Q: How does a binder cover a patch that mixes exposed tyrosines, charges of both signs and glycines with no side chain to grip? That is the problem on this PadR-type transcription regulator N-terminal domain protein from Alphaproteobacteria.

Target: MEPNLVQFKKGVLELCVLALLSRTDSYGYDIASRLSDAIDMGEGTIYPLMRRMQKDGLVSTYFVESSSGPPRKYYTLTETGRRSLEAQRTAWVTFTQAVSTILAPVAKGDTPPHAKDRTGTRNAAATTTDTTGHSPLTVQKPFRNTQP

Starting minibinder, 91 residues: PLKGKSKEEIEEVLEDLIDFIYDLKASENYNPKRAFNSFEYLLEEILDEDEAEKILEELFGLDEETFVEKIKEDPEEVAEKLEEFFEKLLQ

Folding the sequences together gives this model.
Amino acid sequence: MEPNLVQFKKGVLELCVLALLSRTDSYGYDIASRLSDAIDMGEGTIYPLMRRMQKDGLVSTYFVESSSGPPRKYYTLTETGRRSLEAQRTAWVTFTQAVSTILAPVAKGDTPPHAKDRTGTRNAAATTTDTTGHSPLTVQKPFRNTQP
Amino acid sequence: PLKGKSKEEIEEVLEDLIDFIYDLKASENYNPKRAFNSFEYLLEEILDEDEAEKILEELFGLDEETFVEKIKEDPEEVAEKLEEFFEKLLQ
């Protein structure tokens, strides 16, 4: 039972690669470096992932000539890859919002929605609290250290 | 020494290593330590620590600067030596 940060990172690596490539074509080491910087993942983990994504038809490759060395392999999103990005992005947002809601601490005496003198009551639940700010973008610590 | 990996899995790791080598050749300002560690990580997908260390010693002297130099100088030679090493492992 040592689900650790590595497992969570592996679950999002493909989505992250798709997102990076949606902005610009890039080569393997650049992708690896950017993900290593952003989510502290070993650069070596990216290369098998890229091979799998190419086999799955999510990316394709082309070569850029070099003046004196072997050409550099660039990755670009395929049409299938772009559709997968959209699907995975939506799924991730929905999933992380749900997890964040479950992980949110129970706020005792929360300050913002303490409005006992609220007006009418057409829809008290809809207008009373604004704890609905549990978007995935607001989760500061998405995961905890696991207990030994 | 191959961690029970299939021939196909071993060939895929070799392809990843070769892609990595050529990608590094084409790059100017990568982080040598992370690149070296990533190369070691890829080796260890199919090799135990002792075998991976032998390759890193033979090819690069376990040295990040030598790693960078060899790849920039002659990446095809590095790739060929890796292929030879892996062929021996597959026999």
């Amino acid at each position: 039972m040592e689900p650790n940060l590595v497992q969570f990172k592996k679950g999002v690596l493909e989505l992250c690669v798709l997102a990076l490539l949606s902005r610009t074509d890039s080569y393997g080491y650049d992708i690896a470096s950017r993900l290593s910087d952003a989510i502290d993942m070993g650069e070596g983990t990216i290369y098998p992932l890229m091979r799998r994504m190419q086999k799955d038809g999510l990316v394709s490759t082309y070569f850029v000539e070099s003046s004196s060395g072997p050409p550099r392999k660039y990755y670009t999103l395929t049409e299938t890859g772009r559709r997968s990005l959209e699907a995975q992005r939506t799924a991730w947002v929905t999933f992380t919002q749900a997890v964040s809601t479950i992980l949110a601490p129970v706020a005792k005496g929360d300050t913002p929605p303490h409005a006992k003198d609220r007006t009418g009551t057409r829809n008290a639940a809809a207008t009373t609290t604004d704890t609905t700010g549990h978007s995935p973008l607001t989760v500061q610590k998405p995961f905890r250290n696991t207990q030994p | 020494p191959l961690k029970g990996k299939s021939k196909e899995e071993i060939e895929e790791v070799l392809e990843d290593l070769i892609d990595f080598i050529y990608d590094l050749k084409a790059s100017e300002n990568y982080n040598p330590k992370r690149a070296f560690n990533s190369f070691e990580y890829l080796l260890e997908e199919i090799l135990d620590e002792d075998e991976a260390e032998k390759i890193l010693e033979e090819l690069f002297g376990l040295d990040e600067e030598t790693f960078v130099e060899k790849i920039k100088e002659d990446p095809e030679e590095v790739a060929e030596k890796l292929e030879e090493f892996f062929e021996k492992l597959l026999q």

A: Binding here is predicted in silico, and every structure and outcome is computed rather than measured. At the start, acidic residues on binder helix 1 meet the target's R51, K55 and K73, while binder F20 and D23 lie against target Y29 and Y47. The following loop reaches target R72, and helix 2 covers target E43 and G44. Each trial mutates the binder and is compared with the baseline, the best design so far.

Q: What happens with E12H, F20D, D23Q and N31L together?

A: The design ranks far lower, with no reliable pose. The mutations replace E12, which pairs with target R51 and K55; F20, which rests on target Y29 and Y47; D23, which hydrogen-bonds to the target backbone; and N31, which only grazes target Y29. The blame cannot be divided among them.

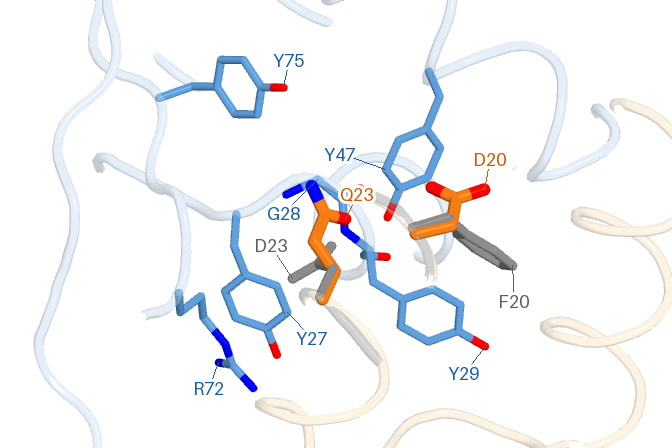
D23Q and F20D laid onto the earlier pose near target Y29 and Y47, with old side chains gray, new ones orange and target residues blue. Only one of the repeated predictions is pictured each time, with dashes for its possible hydrogen bonds; the text goes by what most predictions agree on, which may be fewer bonds.

Q: And E12K, F20K, S27G and P75G?

A: This variant is far less likely to bind, by the model, and its placement is uncertain. Lysines replace an acid facing target R51 and K55 and a ring facing the tyrosines. Glycine removes the S27 hydroxyl that bonds to target R72, while P75 has no steady contact to lose. Charge repulsion and lost packing are both plausible causes.

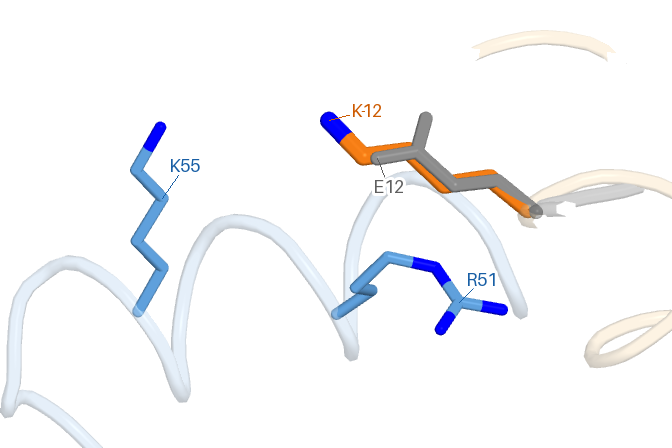
E12K beside target R51 and K55.

Q: What about L47F, in a binder loop?

A: The ranking is about unchanged. Neither leucine nor phenylalanine makes lasting contact with the target from there.

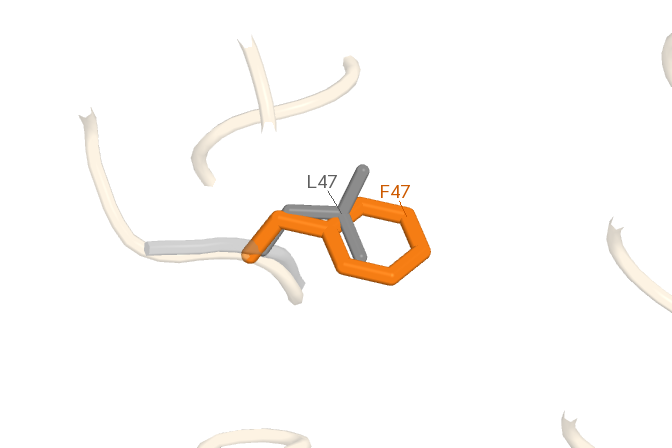
L47F, with no target residue close enough to draw.

Q: What does D16P do in helix 1?

A: The predicted effect is neutral. D16 packs on target Y47 and forms a salt bridge with target R51. Proline only rests against R51, while binder D23 gains packing on Y47. That bridge appears dispensable, perhaps because binder E12 also engages R51.

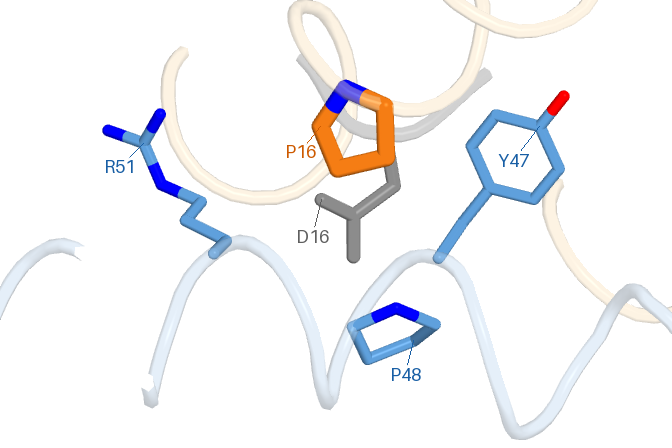
D16P near target Y47, P48 and R51.

Q: Next is S38R, in helix 2.

A: The modelled interaction gets weaker, and the pose becomes unreliable. Serine hydrogen-bonds to target E43 and the backbone of E43 and G44. Arginine might seem a natural partner for glutamate, but this close approach probably leaves it too little room.

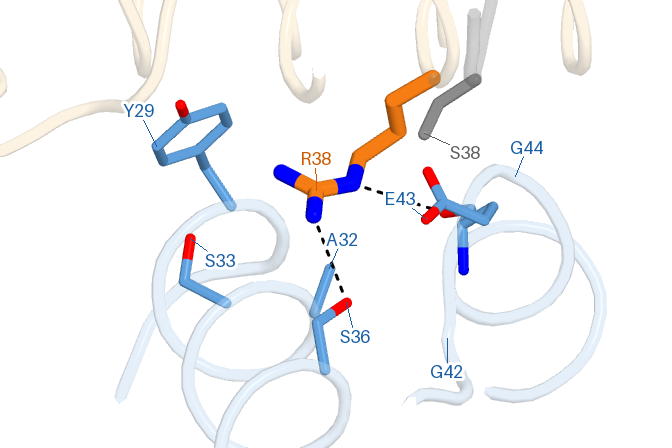
S38R near target S36, E43 and G44.

Q: How does K25A fare, at the end of helix 1?

A: It ranks higher and becomes the baseline. Lysine packs on target P70; with alanine, the binder backbone hydrogen-bonds to target S68. Shedding a flexible, charged side chain may let this target loop settle against the binder.

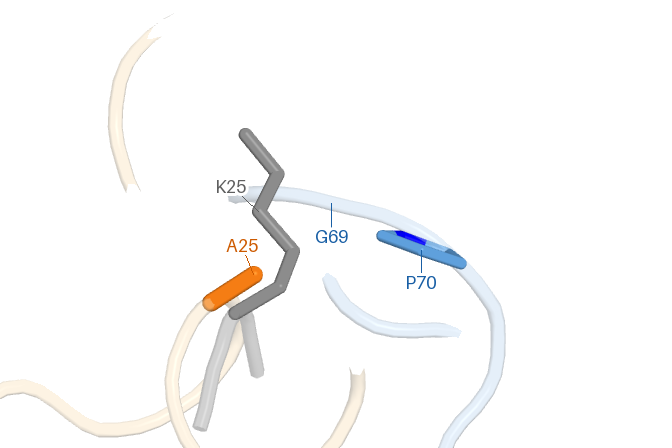
K25A beside target G69 and P70.

Q: What if that position then takes a ring, A25F?

A: The modelled interaction is about as strong, and alanine stays. Phenylalanine trades the bond to target S68 for packing on P70, and binder S27 gains contact with target Y29. Since bulk is tolerated, lysine's drawback may be charge or flexibility rather than size.

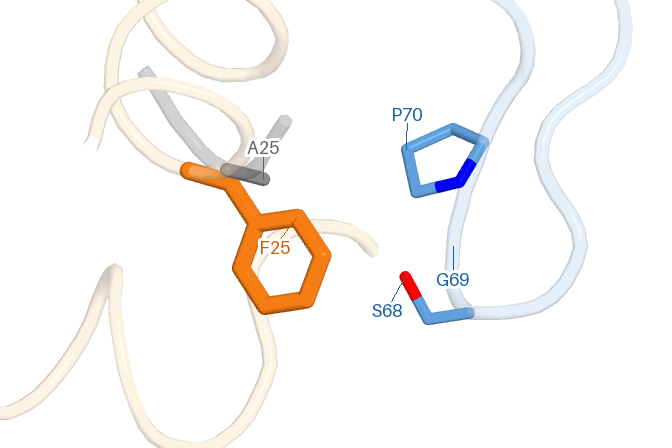
A25F beside target S68, G69 and P70.

Q: What comes of D23L, in helix 1?

A: The predicted effect is strongly negative, leaving no dependable pose. In the baseline, D23 hydrogen-bonds to the backbone of target Y29 and to Y47, and its own backbone bonds to target R72. Leucine is similar in shape, but its side chain accepts no hydrogen bonds, so it probably strands polar target groups without a partner.

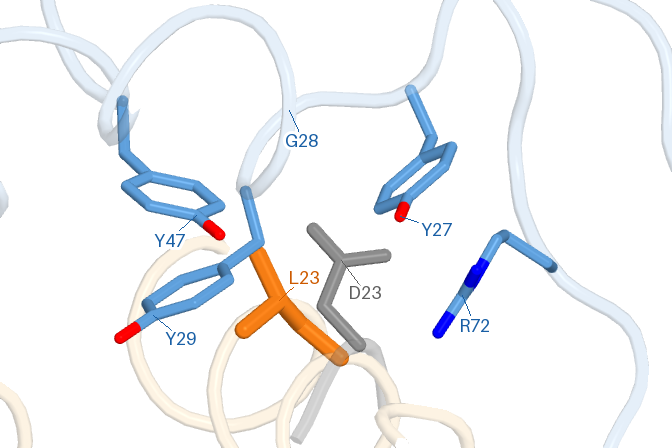
D23L laid onto the earlier pose among target G28, Y29, Y47 and R72.

Q: How about E12V, D23T, A25H and A26T?

A: By the model, binding is far less likely, and no pose is trustworthy. The acids at 12 and 23 disappear, and the residues whose backbones bond to target S68 and R72 grow larger. Losing D23 could suffice, although this trial does not isolate it.

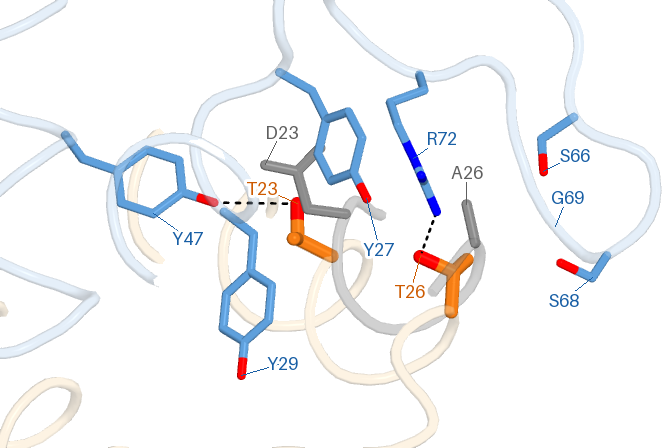
D23T and A26T near target Y29, Y47, S68 and R72.

Q: And E12Q by itself, in helix 1?

A: It ranks lower. Glutamine still touches and hydrogen-bonds to target R51, but the salt bridges to R51 and K55 are gone. Elsewhere, binder L24 leaves target Y29 and binder L42 picks up target Y47. With size nearly unchanged, the missing negative charge is the likely cause.

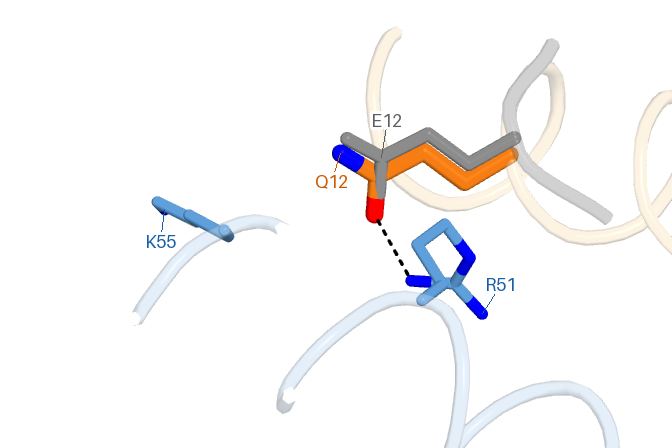
E12Q facing target R51 and K55.

Q: What follows from D19E, D23F, S27H and E76R?

A: The modelled interaction gets much weaker, with no credible placement. The mutations lengthen the acid paired with target K73, replace the hydrogen-bonding D23 and S27 with rings, and reverse a charge at the fringe of target P70. D23 is again a suspect, but the others may contribute.

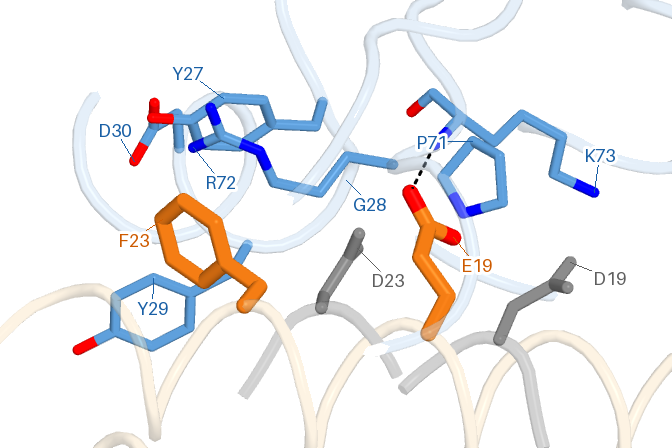
D23F and D19E near target Y29, R72 and K73.

Q: What does R34Y do in helix 2?

A: Its predicted effect is negative. Arginine hydrogen-bonds to target S36 and forms salt bridges with target D37 and E43, whereas tyrosine merely leans on S36. Binder S38 and P75 also lose packing, on target E43 and P70 respectively. This acidic patch seems to prefer a positive partner.

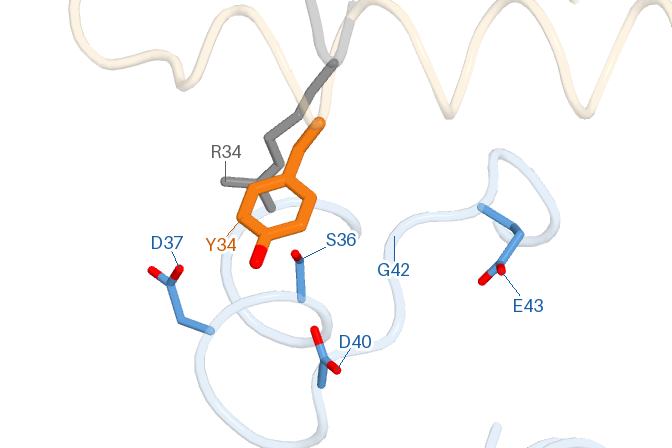
R34Y near target S36, D37 and E43.

Q: How does F20W go, in helix 1?

A: It ranks far lower. Phenylalanine spans target Y29 and Y47, but tryptophan touches only Y47, and binder R34 loses its salt bridge to target E43. The larger ring may fit poorly and displace its neighbours.

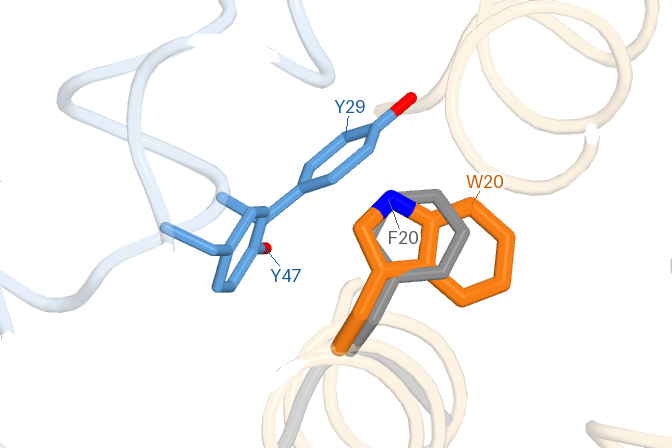
F20W beside target Y29 and Y47.

Q: And S27V, in the loop after helix 1?

A: The design is more likely to bind, by the model, and this becomes the baseline. Serine's hydrogen bond to target R72 gives way to valine packing on target Y27 and Y29. Covering those rings is apparently worth more than a polar bond that water can replace.

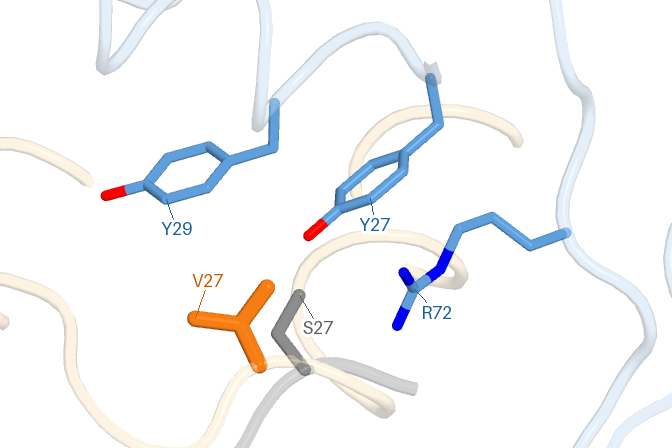
S27V near target Y27, Y29 and R72.

Q: What about L24I, in helix 1?

A: The modelled interaction weakens. Both isomers pack on target Y29, and the variant even adds a backbone hydrogen bond from binder N31 to Y29 and packing of binder L42 on target Y47. The contacts do not explain the drop.

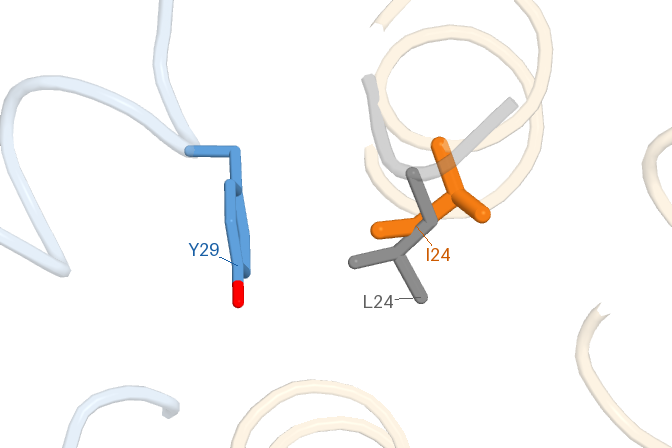
L24I against target Y29.

Q: What happens with E12W, F20M, R34Y and S38R?

A: The predicted effect is heavily negative, and the pose is unresolved. The mutations remove the charges paired with target R51 and E43, take away the ring against the tyrosines and put a long side chain beside target G44. R34Y and S38R each rank lower alone, so several penalties may be adding up.

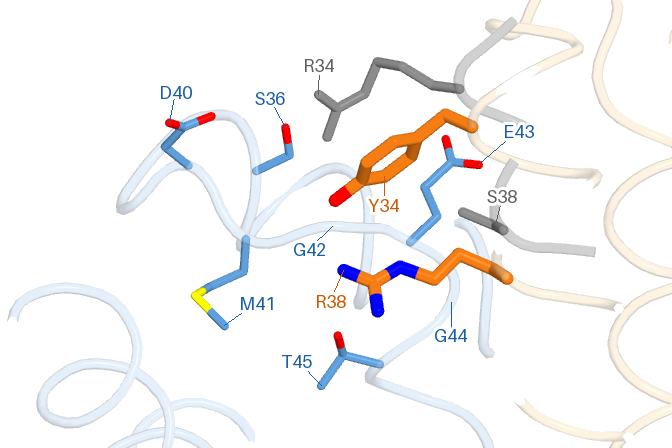
S38R and R34Y near target S36, E43 and G44.

Q: And L24R, A26N, R34K and S38A?

A: This combination ranks higher and is carried forward. R24 keeps leucine's packing on target Y29, adding a salt bridge to target E43 and a hydrogen bond to Y47. N26 bonds to target S66 and S68, replacing alanine's backbone bond to R72. K34 retains the bond to target S36 and touches E43 without a salt bridge, while A38 rests on E43 but loses serine's bond to G44.

Nearby, binder D23, A25 and L42 gain packing on target G28, P70 and Y47 respectively, while binder F20 loses Y29 and L42 loses P48. R24 may take over pairing with E43 from position 34, but no single mutation can be credited.

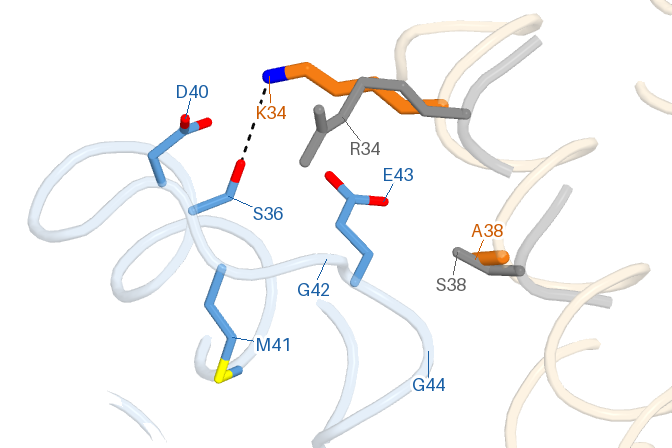
R34K and S38A near target S36, E43 and G44.

Q: What does E12D do?

A: The ranking holds roughly level, so glutamate stays. Aspartate keeps the salt bridges to target R51 and K55, and binder E15 gains one to target K73. Taken with E12Q, this suggests that charge matters more than length here.

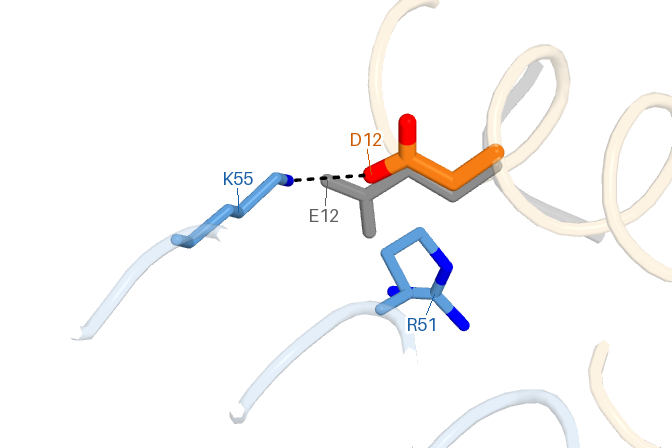
E12D facing target R51 and K55.

Q: Which design comes out best overall?

A: The one carrying L24R, K25A, A26N, S27V, R34K and S38A. It ranks far higher than the start, and its predicted interface is confident.

Final sequence: PLKGKSKEEIEEVLEDLIDFIYDRANVENYNPKKAFNAFEYLLEEILDEDEAEKILEELFGLDEETFVEKIKEDPEEVAEKLEEFFEKLLQ

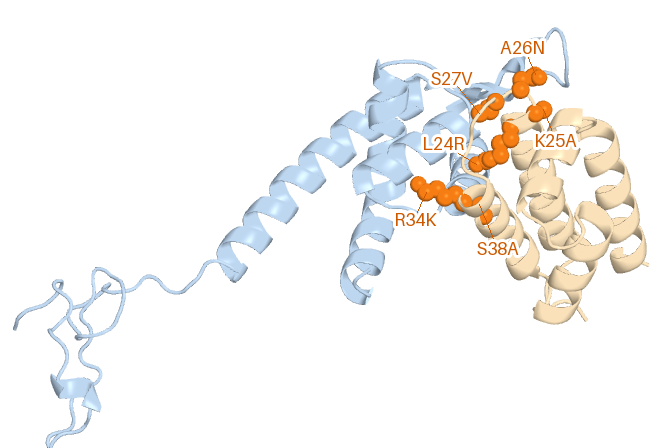
The final complex, with the target pale blue, the binder pale orange and side chains that differ from the start as orange spheres.

Q: What does this target want from a binder?

A: The predictions favor aspartate at binder position 23, bonding to the backbone of target G28 and Y29 and to Y47, with phenylalanine at 20 alongside. They favor an acid at 12 for target R51 and K55, an uncharged residue at 25 by target P70, and valine at 27 against target Y29. Position 34 seems to need a positive side chain and 38 a small one. R24 and N26 are supported only as part of a combination. Binder D19, Y22, Y30, Y41 and L42 also line the interface, but none is changed alone.

The predictions argue against replacing D23, removing the charge at 12, and placing tryptophan at 20, isoleucine at 24, tyrosine at 34 or arginine at 38.